The surface covered by this binder is a mostly helical stretch of inosine-5'-monophosphate dehydrogenase, where hydrophobic side chains lie among charged ones and a short loop runs alongside. The binder is a 70-residue minibinder that rests two helices against it. All structures and binding effects described here are computed, and only experiments could confirm them.

Target sequence: MLIHQILKDKDLEGVATVKPGSKVADAAQLLSDKKIGAVIVSNDGVHPAGILSERDIVSELGKVGTGCLDQPVDDLMTEKLITCAPGDRAIQVLQTMTEGRFRHMPVMEGDEMVGLVSIGDVVKARLEELSQQADALKNMIMGY

Starting binder sequence: GRRRRRRRRRRRALRIAEAAEEKFERAYEKIMSLLDDGDDDDGNDEIASLVMEMELYMQINELEALAALQ

The predicted pose of the binder on its target:
């Protein structure tokens, strides 16, 4: 299973982004509306400046209270992005996420972002693949 | 005899193959539960362990199927 296969199975809506300087409240609204765990901070939708997750917002709310919602996303976002490529293997991406203790990776083609994968996307895709392989083996044993 | 051993291997392989879908579905449900509540980053290790367990079960499934088809 390769990352580009996972991206194809996700909806074609593209990556949810907010611009640098956007309020944390606007990012929170977008996360809620799209039912997603992270947004990318970007001026143009293809060059990521950072990533901001639901967990980052909840953590900041716990530290400083609701005043964080009026701050720019730039203050909370993770700027050191760990990324993957469309040709990377899903199991390797999963290993990178677990070792790095993060749950989202931008997918880059050169310096341009072409997608975003979550640990849930990777796990779902791999377990579905295993289930399909197991079904194929069952059919072979039964003589289909 | 040889026929009886072949039938036993086939029955075992089929049982393992039929159970696999439920195992993978249960692992998926556990993983989604780990992702839904505000689990810390330590939850990633449990997720990786569950995926590894399913990979190993699939290796067993493949070996049992191979033995049954010989």
């Amino acid at each position: 299973m390769l990352i580009h296969q996972i991206l194809k199975d996700k909806d074609l809506e593209g990556v949810a982004t907010v611009k640098p300087g956007s309020k944390v409240a606007d990012a929170a609204q977008l996360l809620s509306d799209k039912k997603i765990g992270a947004v990318i901070v970007s001026n143009d939708g293809v060059h990521p400046a950072g990533i901001l997750s639901e967990r980052d917002i909840v953590s900041e709310l716990g530290k400083v209270g609701t005043g964080c919602l009026d701050q720019p996303v730039d203050d909370l976002m993770t700027e050191k992005l760990i990324t993957c490529a469309p040709g990377d293997r899903a199991i390797q991406v999963l290993q990178t996420m677990t070792e790095g203790r993060f749950r989202h990776m931008p997918v880059m083609e050169g310096d341009e972002m072409v997608g975003l994968v979550s640990i849930g996307d990777v796990v779902k895709a791999r377990l579905e693949e295993l289930s399909q392989q197991a079904d194929a083996l069952k059919n072979m044993i039964m003589g289909y | 005899g040889r026929r009886r051993r072949r039938r036993r291997r086939r029955r075992r392989a089929l049982r393992i193959a039929e159970a696999a879908e439920e195992k993978f579905e249960r692992a998926y449900e556990k993983i989604m539960s780990l992702l839904d509540d505000g689990d810390d980053d330590d939850g990633n290790d449990e997720i990786a362990s569950l995926v590894m367990e399913m990979e190993l079960y699939m290796q067993i499934n493949e070996l049992e199927a191979l033995a049954a088809l010989q």

Each candidate is made by editing the running best, initially the starting binder, and is compared with it. Edits are always to the binder.

Problem: Binder N44, in the second helix, touches target T98 and hydrogen-bonds to R103 and the backbone of F102. Does N44→Q improve complementarity with the target?

Solution: Yes, predicted binding improves, and this candidate becomes the running best. Q44 hydrogen-bonds to the backbone of target M97 and F102 and lies against T98 and I119. The extra methylene probably lets the amide reach backbone that asparagine cannot.

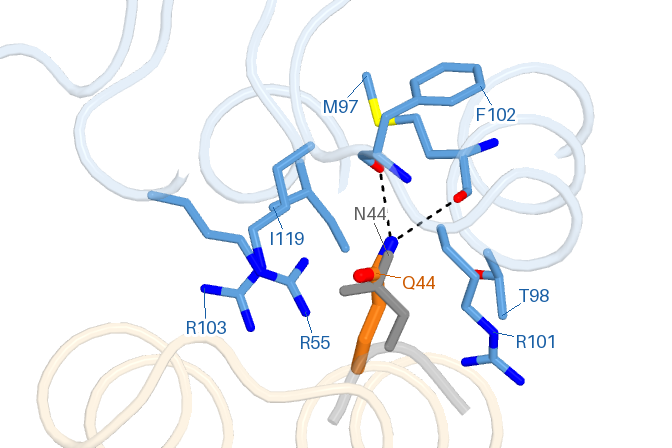
N44→Q near target M97, T98, F102 and I119, with the old side chain gray, the new one orange and target residues blue. Each close-up shows one of several predicted models, with close polar atoms joined by dashes; a bond that most other predictions lack is treated as absent in the text.

Problem: Binder E21, in the first helix, forms a salt bridge with target K138 but sits near the like charge of D135. Should E21→Y be avoided?

Solution: Yes, predicted binding drops sharply. Y21 only grazes target D135, and the salt bridge is gone. Pairing with the lysine seems to be worth more than escaping the nearby acid.

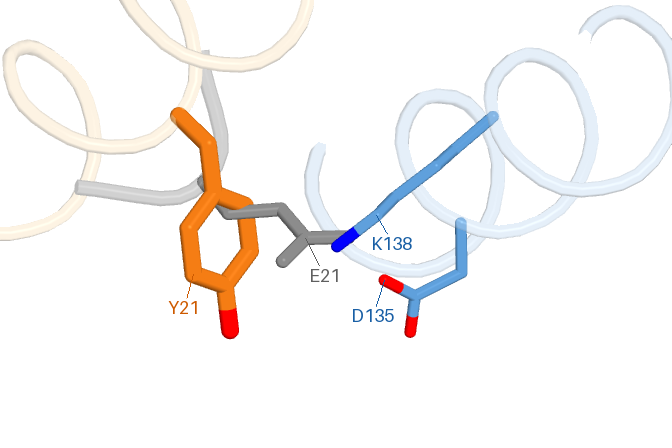
E21→Y with target D135 and K138.

Problem: Binder A27 grazes target L127, D41 pairs with target R55 and holds R101, and Q44 bonds to the M97 and F102 backbone. Should A27→V/D41→Y/Q44→H go into affinity maturation?

Solution: No; it is predicted to undermine binding. V27 finds no steady partner, Y41 hardly reaches target R101, and H44 keeps the bond to F102 but loses M97. A thinner polar network may be responsible, though no single edit can be blamed.

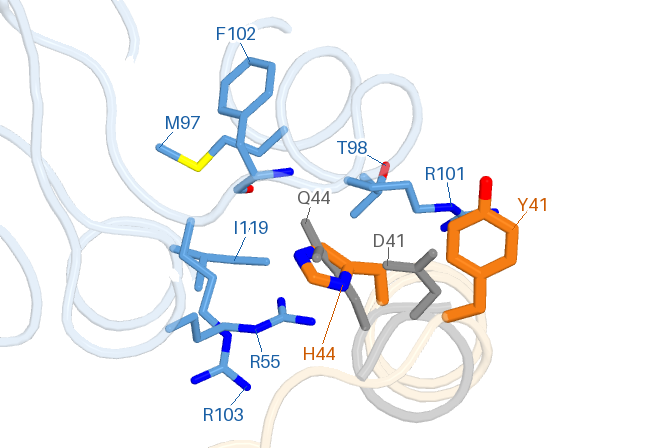
Q44→H and D41→Y near target R55, M97, R101 and F102.

Problem: Binder M32, in the first helix, only brushes target K124. Is M32→F an upgrade or a downgrade?

Solution: A predicted downgrade. F32 rests against target K124, but binder Y28 loses that residue, I31 shifts from target V123 to L127, and M54 loses L127. The rigid ring seems to gain its contact at its neighbors' expense.

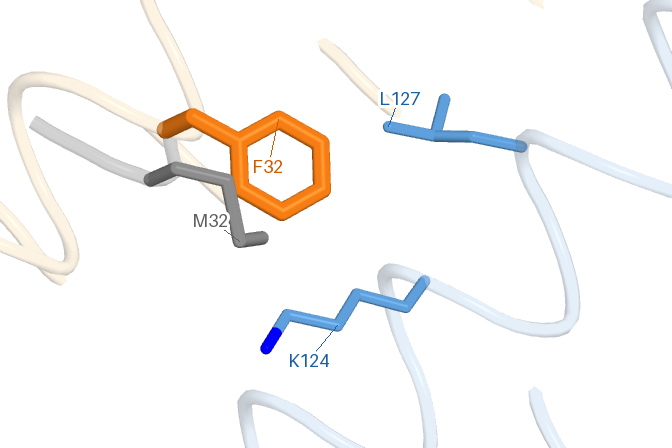
M32→F with target K124 and L127.

Problem: Binder I31 touches target V123, and E55 forms a salt bridge with target R126. I'm curious: does I31→V/E55→Q leave the target bound more firmly than the running best does?

Solution: No, less firmly, in the prediction. V31 meets target L127 instead, while Q55 hydrogen-bonds to R126 and touches L130. Binder L14, A17 and Y28 also lose contacts, so the first helix may sit less well; the edits' separate effects are unknown.

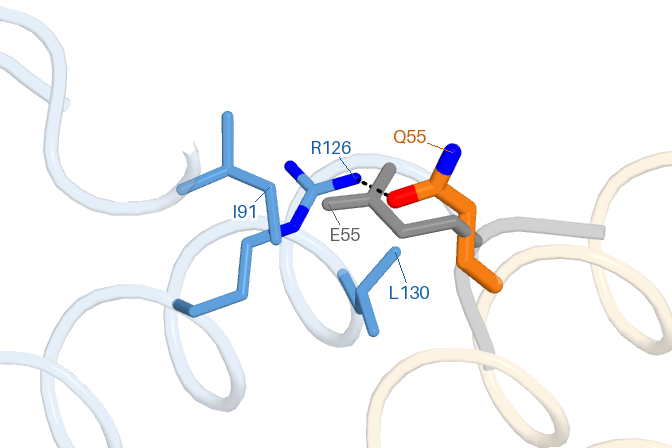
E55→Q with target I91, R126 and L130.

Problem: Binder V51, in the second helix, sits against target L94 and V123. Does V51→I improve complementarity?

Solution: No, computed binding worsens. I51 keeps target L94 but trades V123 for L127. With these neighbors, the added carbon appears to shift the packing without improving it.

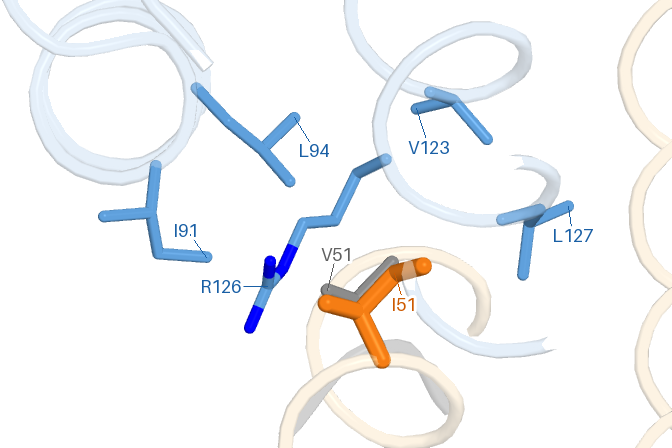
V51→I near target L94, V123 and L127.

Problem: Binder D41 makes a salt bridge with target R55, touches R101 and hydrogen-bonds to it through its own backbone. Should D41→E be avoided?

Solution: Not necessarily; it is predicted to be about neutral, and the running best keeps D41. E41 retains its hold on target R101 but loses R55, which suggests that this salt bridge contributes little.

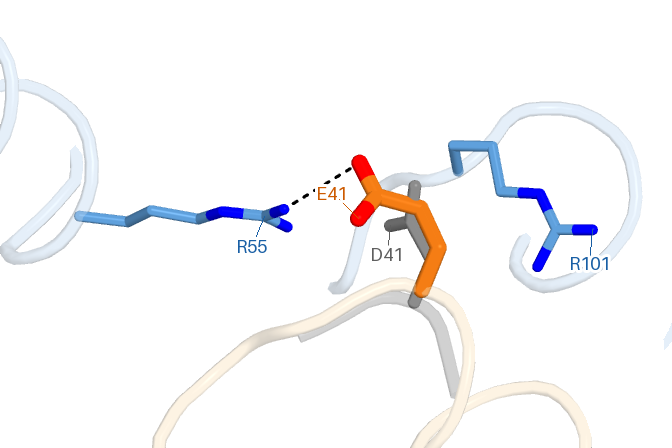
D41→E with target R55 and R101.

Problem: Binder E55, midway along the second helix, pairs with target R126. Should E55→I go into affinity maturation?

Solution: No; it is predicted to undermine binding severely. I55 touches target I91, R126 and L130, yet offers the arginine's charged tip no polar partner. That loss probably outweighs the added hydrophobic contact.

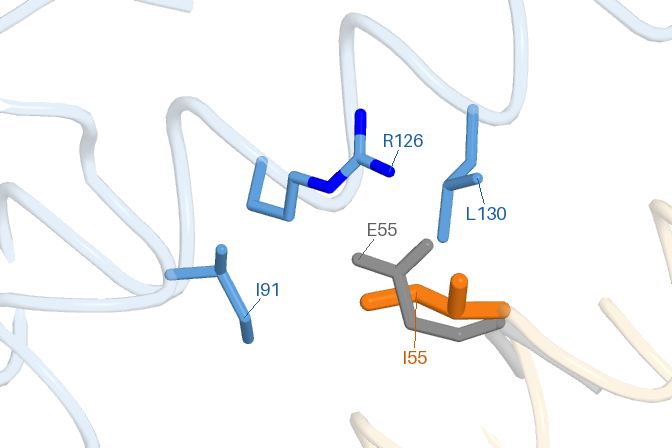
E55→I with target I91, R126 and L130.

Problem: Binder G38, in the loop between the helices, hydrogen-bonds through its backbone to target R103. Is G38→N an upgrade or a downgrade?

Solution: Neither; it is a sideways move in the prediction, and G38 stays. N38 only skims target R103, so the lost bond seems dispensable or is compensated in a way the contacts do not show.

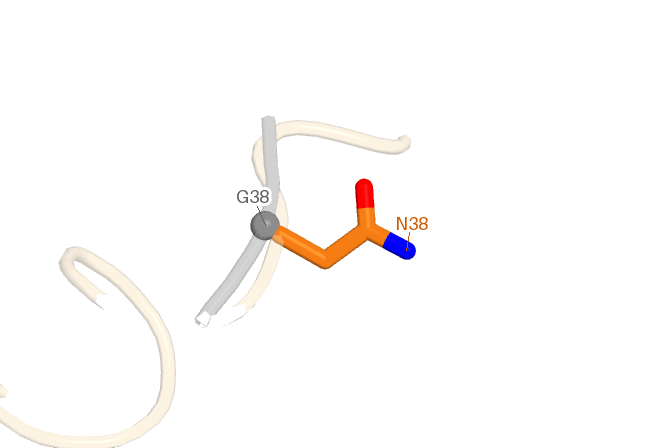
G38→N, with no target residue close enough to be drawn.

Problem: Binder Q44 bonds to the backbone of target M97 and F102, and M54 touches target L127. Would you expect Q44→L/M54→Y to hold the target more firmly than the running best does?

Solution: No, the predicted hold is weaker. L44 lies against target R101 and R103, and Y54 moves to L130. Leucine's side chain cannot make glutamine's hydrogen bonds, a plausible cost, although the tyrosine may contribute too.

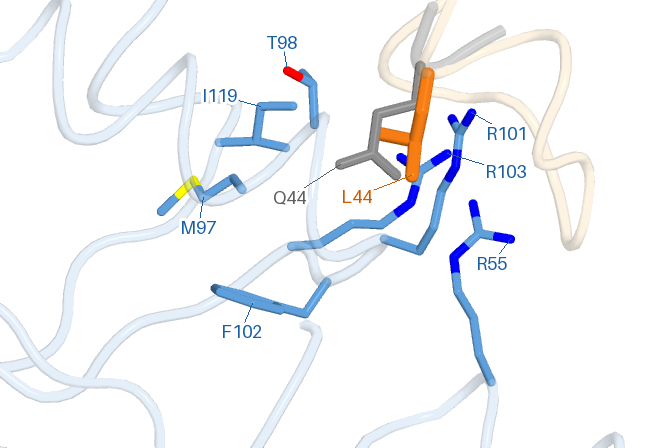
Q44→L near target M97, R101, F102 and R103.

Problem: Binder M52 has no steady target contact, while M58 nestles among target L130, Q133, A134 and L137. Does M52→D/M58→W improve complementarity?

Solution: No, modelled binding worsens greatly. D52 also lacks a partner. W58 keeps methionine's contacts and hydrogen-bonds to target Q133, but binder N61, A65 and L69 lose their contacts. The bulky ring may pry the helix end away, though the aspartate's role cannot be excluded.

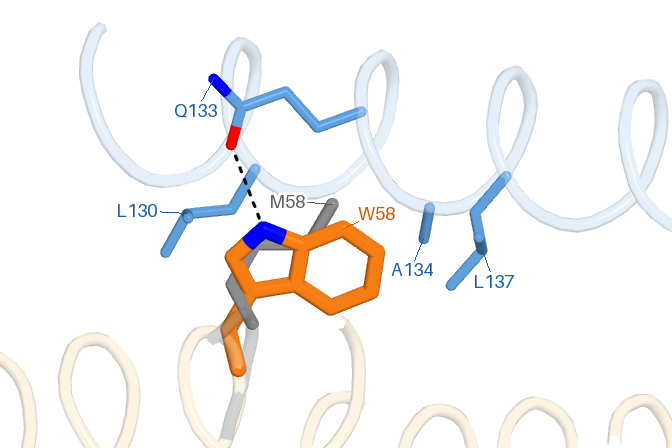
M58→W with target L130, Q133, A134 and L137.

Problem: Binder R10 hydrogen-bonds to the backbone of target I141, and E21 pairs with target K138. Should R10→S/E21→Y be avoided?

Solution: Yes, predicted binding falls steeply. S10 makes no lasting contact, and Y21 touches target A134 without replacing the salt bridge. E21→Y is already very costly alone, so this says little about the serine.

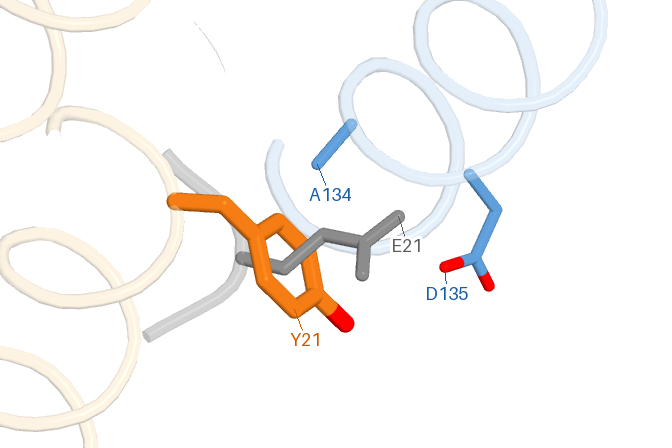
E21→Y with target A134 and D135, the old binder laid onto the new pose.

Problem: Binder E46, in the second helix, has no steady target contact, and E55 pairs with target R126. Should E46→L/E55→S go into affinity maturation?

Solution: Yes; it is predicted to boost binding, and both edits enter the running best. S55 hydrogen-bonds to target R126, while L46 stays out of contact. Binder R10 now touches target I141 and M142 and bonds to the Y144 backbone. A small polar partner may suffice for R126, and leucine may stabilize the binder's helix, but neither edit is tested alone.

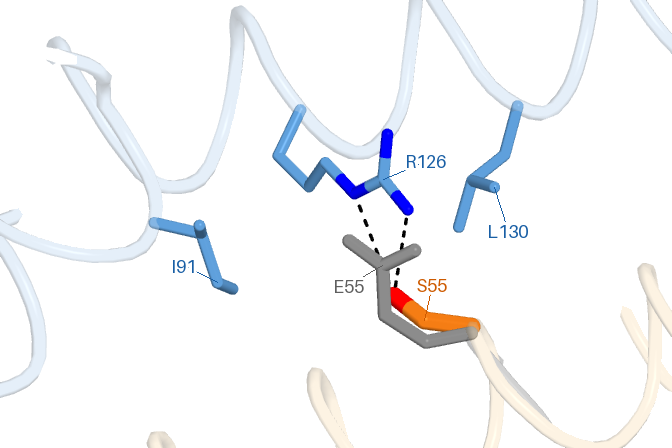
E55→S with target I91, R126 and L130.

Problem: Binder R10 holds target I141, M142 and Y144, E18 has no steady partner, and F24 covers target L127, L130 and S131. Is R10→Q/E18→D/F24→G an upgrade or a downgrade?

Solution: A large predicted downgrade. Q10 bonds to the backbone of target I141 and M142, and D18 pairs with K138, but G24 has no steady contact. The likeliest cause is glycine, which uncovers a hydrophobic patch and tends to weaken helices, though it is not isolated here.

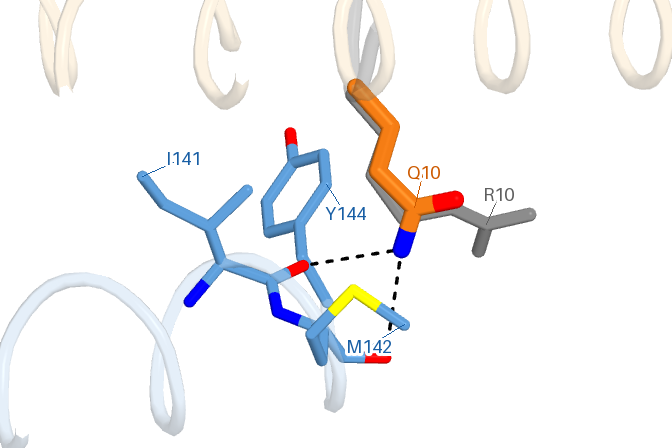
R10→Q with target I141, M142 and Y144.

Problem: Binder E18 has no steady target contact, and S55 hydrogen-bonds to target R126. I'd appreciate your insight: does E18→W/S55→R bind the target more firmly than the running best does?

Solution: No, far less firmly in the prediction. The binder cannot be placed reliably, so no new contacts can be read. An arginine facing target R126 could be repelled, and the tryptophan might also interfere.

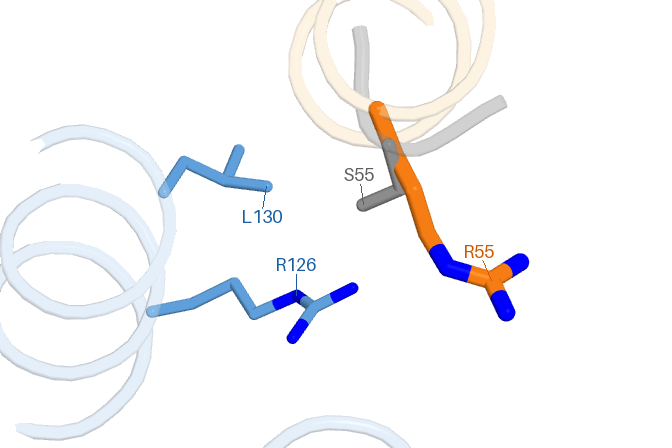
S55→R with target R126 and L130.

Problem: Binder L14 touches target K138 and M142, I47 touches target V123, and L66 touches target L137 and M140. Does L14→S/I47→T/L66→Q improve complementarity?

Solution: No, predicted binding worsens drastically, and the modelled arrangement is too uncertain to assign contacts. Each edit makes a hydrophobic contact residue polar, so together they probably remove too much of the nonpolar surface that seats the helices.

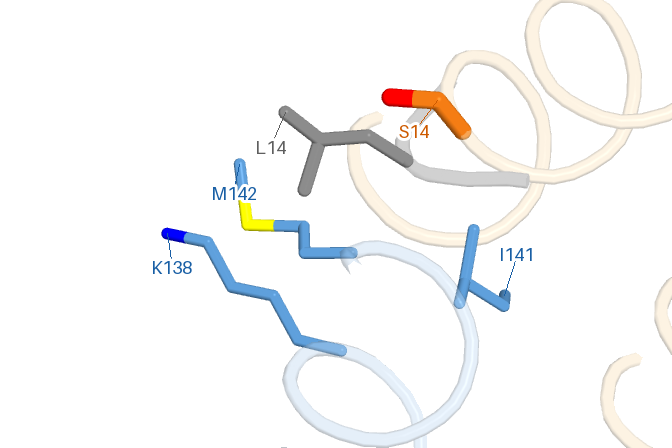
L14→S with target K138, I141 and M142.

Problem: Binder M32 now rests against target K124, while L69 touches target M140 and Y144 and bonds to Y144 through its backbone. Should M32→D/L69→T be avoided?

Solution: Yes, computed binding drops. D32 gains a salt bridge with target K124, but T69 keeps only M140, and binder R10 also lets go of Y144. The new charge pair may not repay the looser grip on the target's tail.

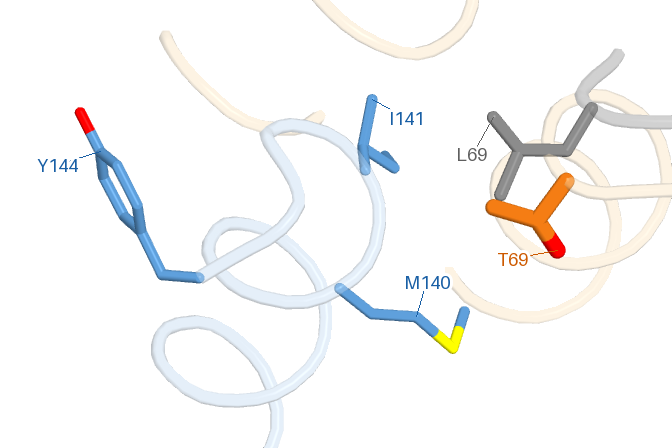
L69→T with target M140, I141 and Y144.

Problem: Binder F24 covers target L127, L130 and S131, and the backbone of G38 bonds to target R103. Should F24→Q/G38→Q go into affinity maturation?

Solution: No; it is expected to undermine binding. Q24 merely brushes target L130 and A134, and Q38 grazes R103. Since asparagine at binder position 38 is about neutral, losing the aromatic ring is the more probable cause.

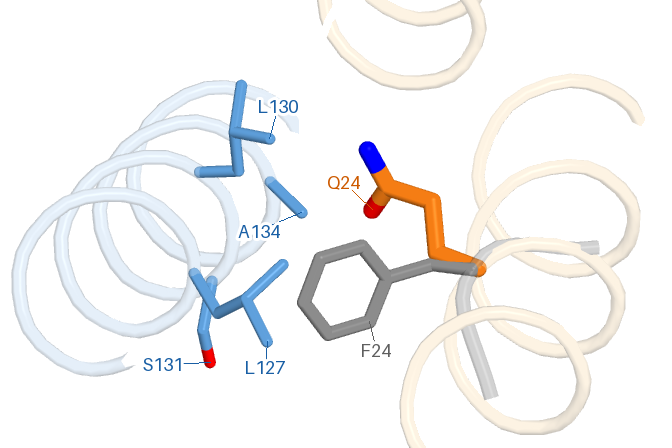
F24→Q with target L127, L130, S131 and A134.

Problem: Binder R10 holds target I141, M142 and Y144, A48 touches target T98, and V51 touches target L94, V123 and R126. Is R10→Q/A48→L/V51→I an upgrade or a downgrade?

Solution: A predicted upgrade, and these edits all enter the running best. Q10 bonds to the backbone of target I141 and M142, L48 spreads across L94, Q95 and T98, and I51 touches V123. Leucine may fill space that alanine leaves empty. V51→I fares worse alone in an earlier design, so it may depend on its new neighbors or simply be carried along; no single edit can claim the gain.

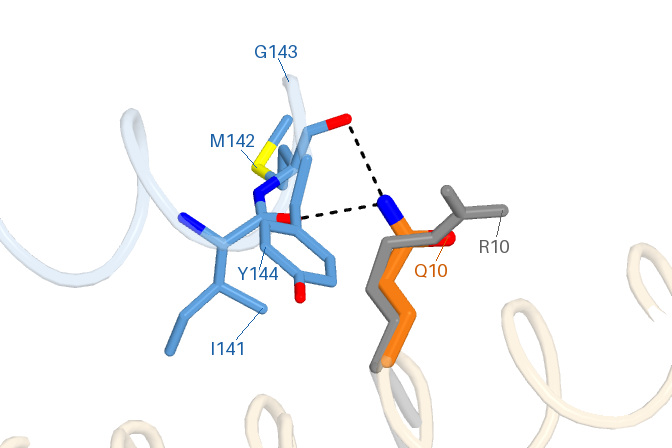
R10→Q with target I141, M142, G143 and Y144.

That candidate is the best overall, carrying R10→Q/N44→Q/E46→L/A48→L/V51→I/E55→S. It is predicted to bind far better than the starting design, and its interface is modelled with confidence.

Final binder sequence: GRRRRRRRRQRRALRIAEAAEEKFERAYEKIMSLLDDGDDDDGQDLILSLIMEMSLYMQINELEALAALQ

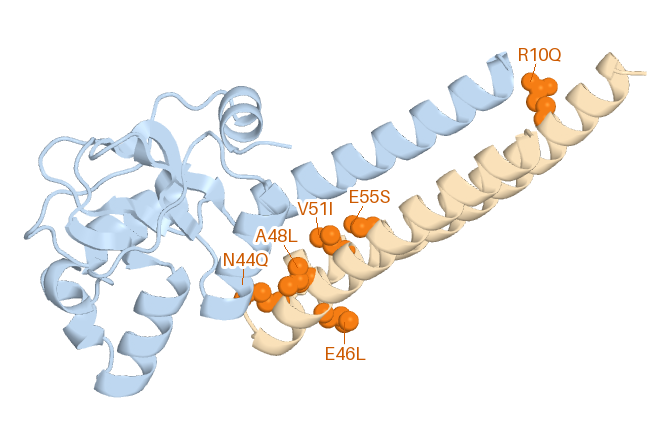
The final complex, with the target pale blue, the binder pale orange and side chains that differ from the start as orange spheres.

The predictions favor a binder that covers this target's hydrophobic surface while meeting its polar groups precisely. Binder F24 supplies an aromatic ring over target L127 and L130. Aliphatic side chains at binder positions 47, 48 and 51 cover target L94, T98 and V123, a flexible M58 meets target L130 and A134, and L66 and L69 reach target M140, I141 and Y144. Much of the evidence for these comes from combined edits.

The clearest polar preferences are glutamine at binder position 44, reaching the backbone of target M97 and F102, and glutamate at 21, facing target K138. Position 55 appears to need a hydrogen-bond acceptor for target R126, with serine in the best design, while Q10 meets the backbone of target I141 and M142. Binder positions 38 and 41 tolerate asparagine and glutamate, respectively.

The predictions argue against tyrosine at binder position 21, isoleucine at 55 and phenylalanine at 32. Less directly, they disfavor arginine at 55, tryptophan at 58, and replacing the hydrophobic contact residues with glycine or polar side chains.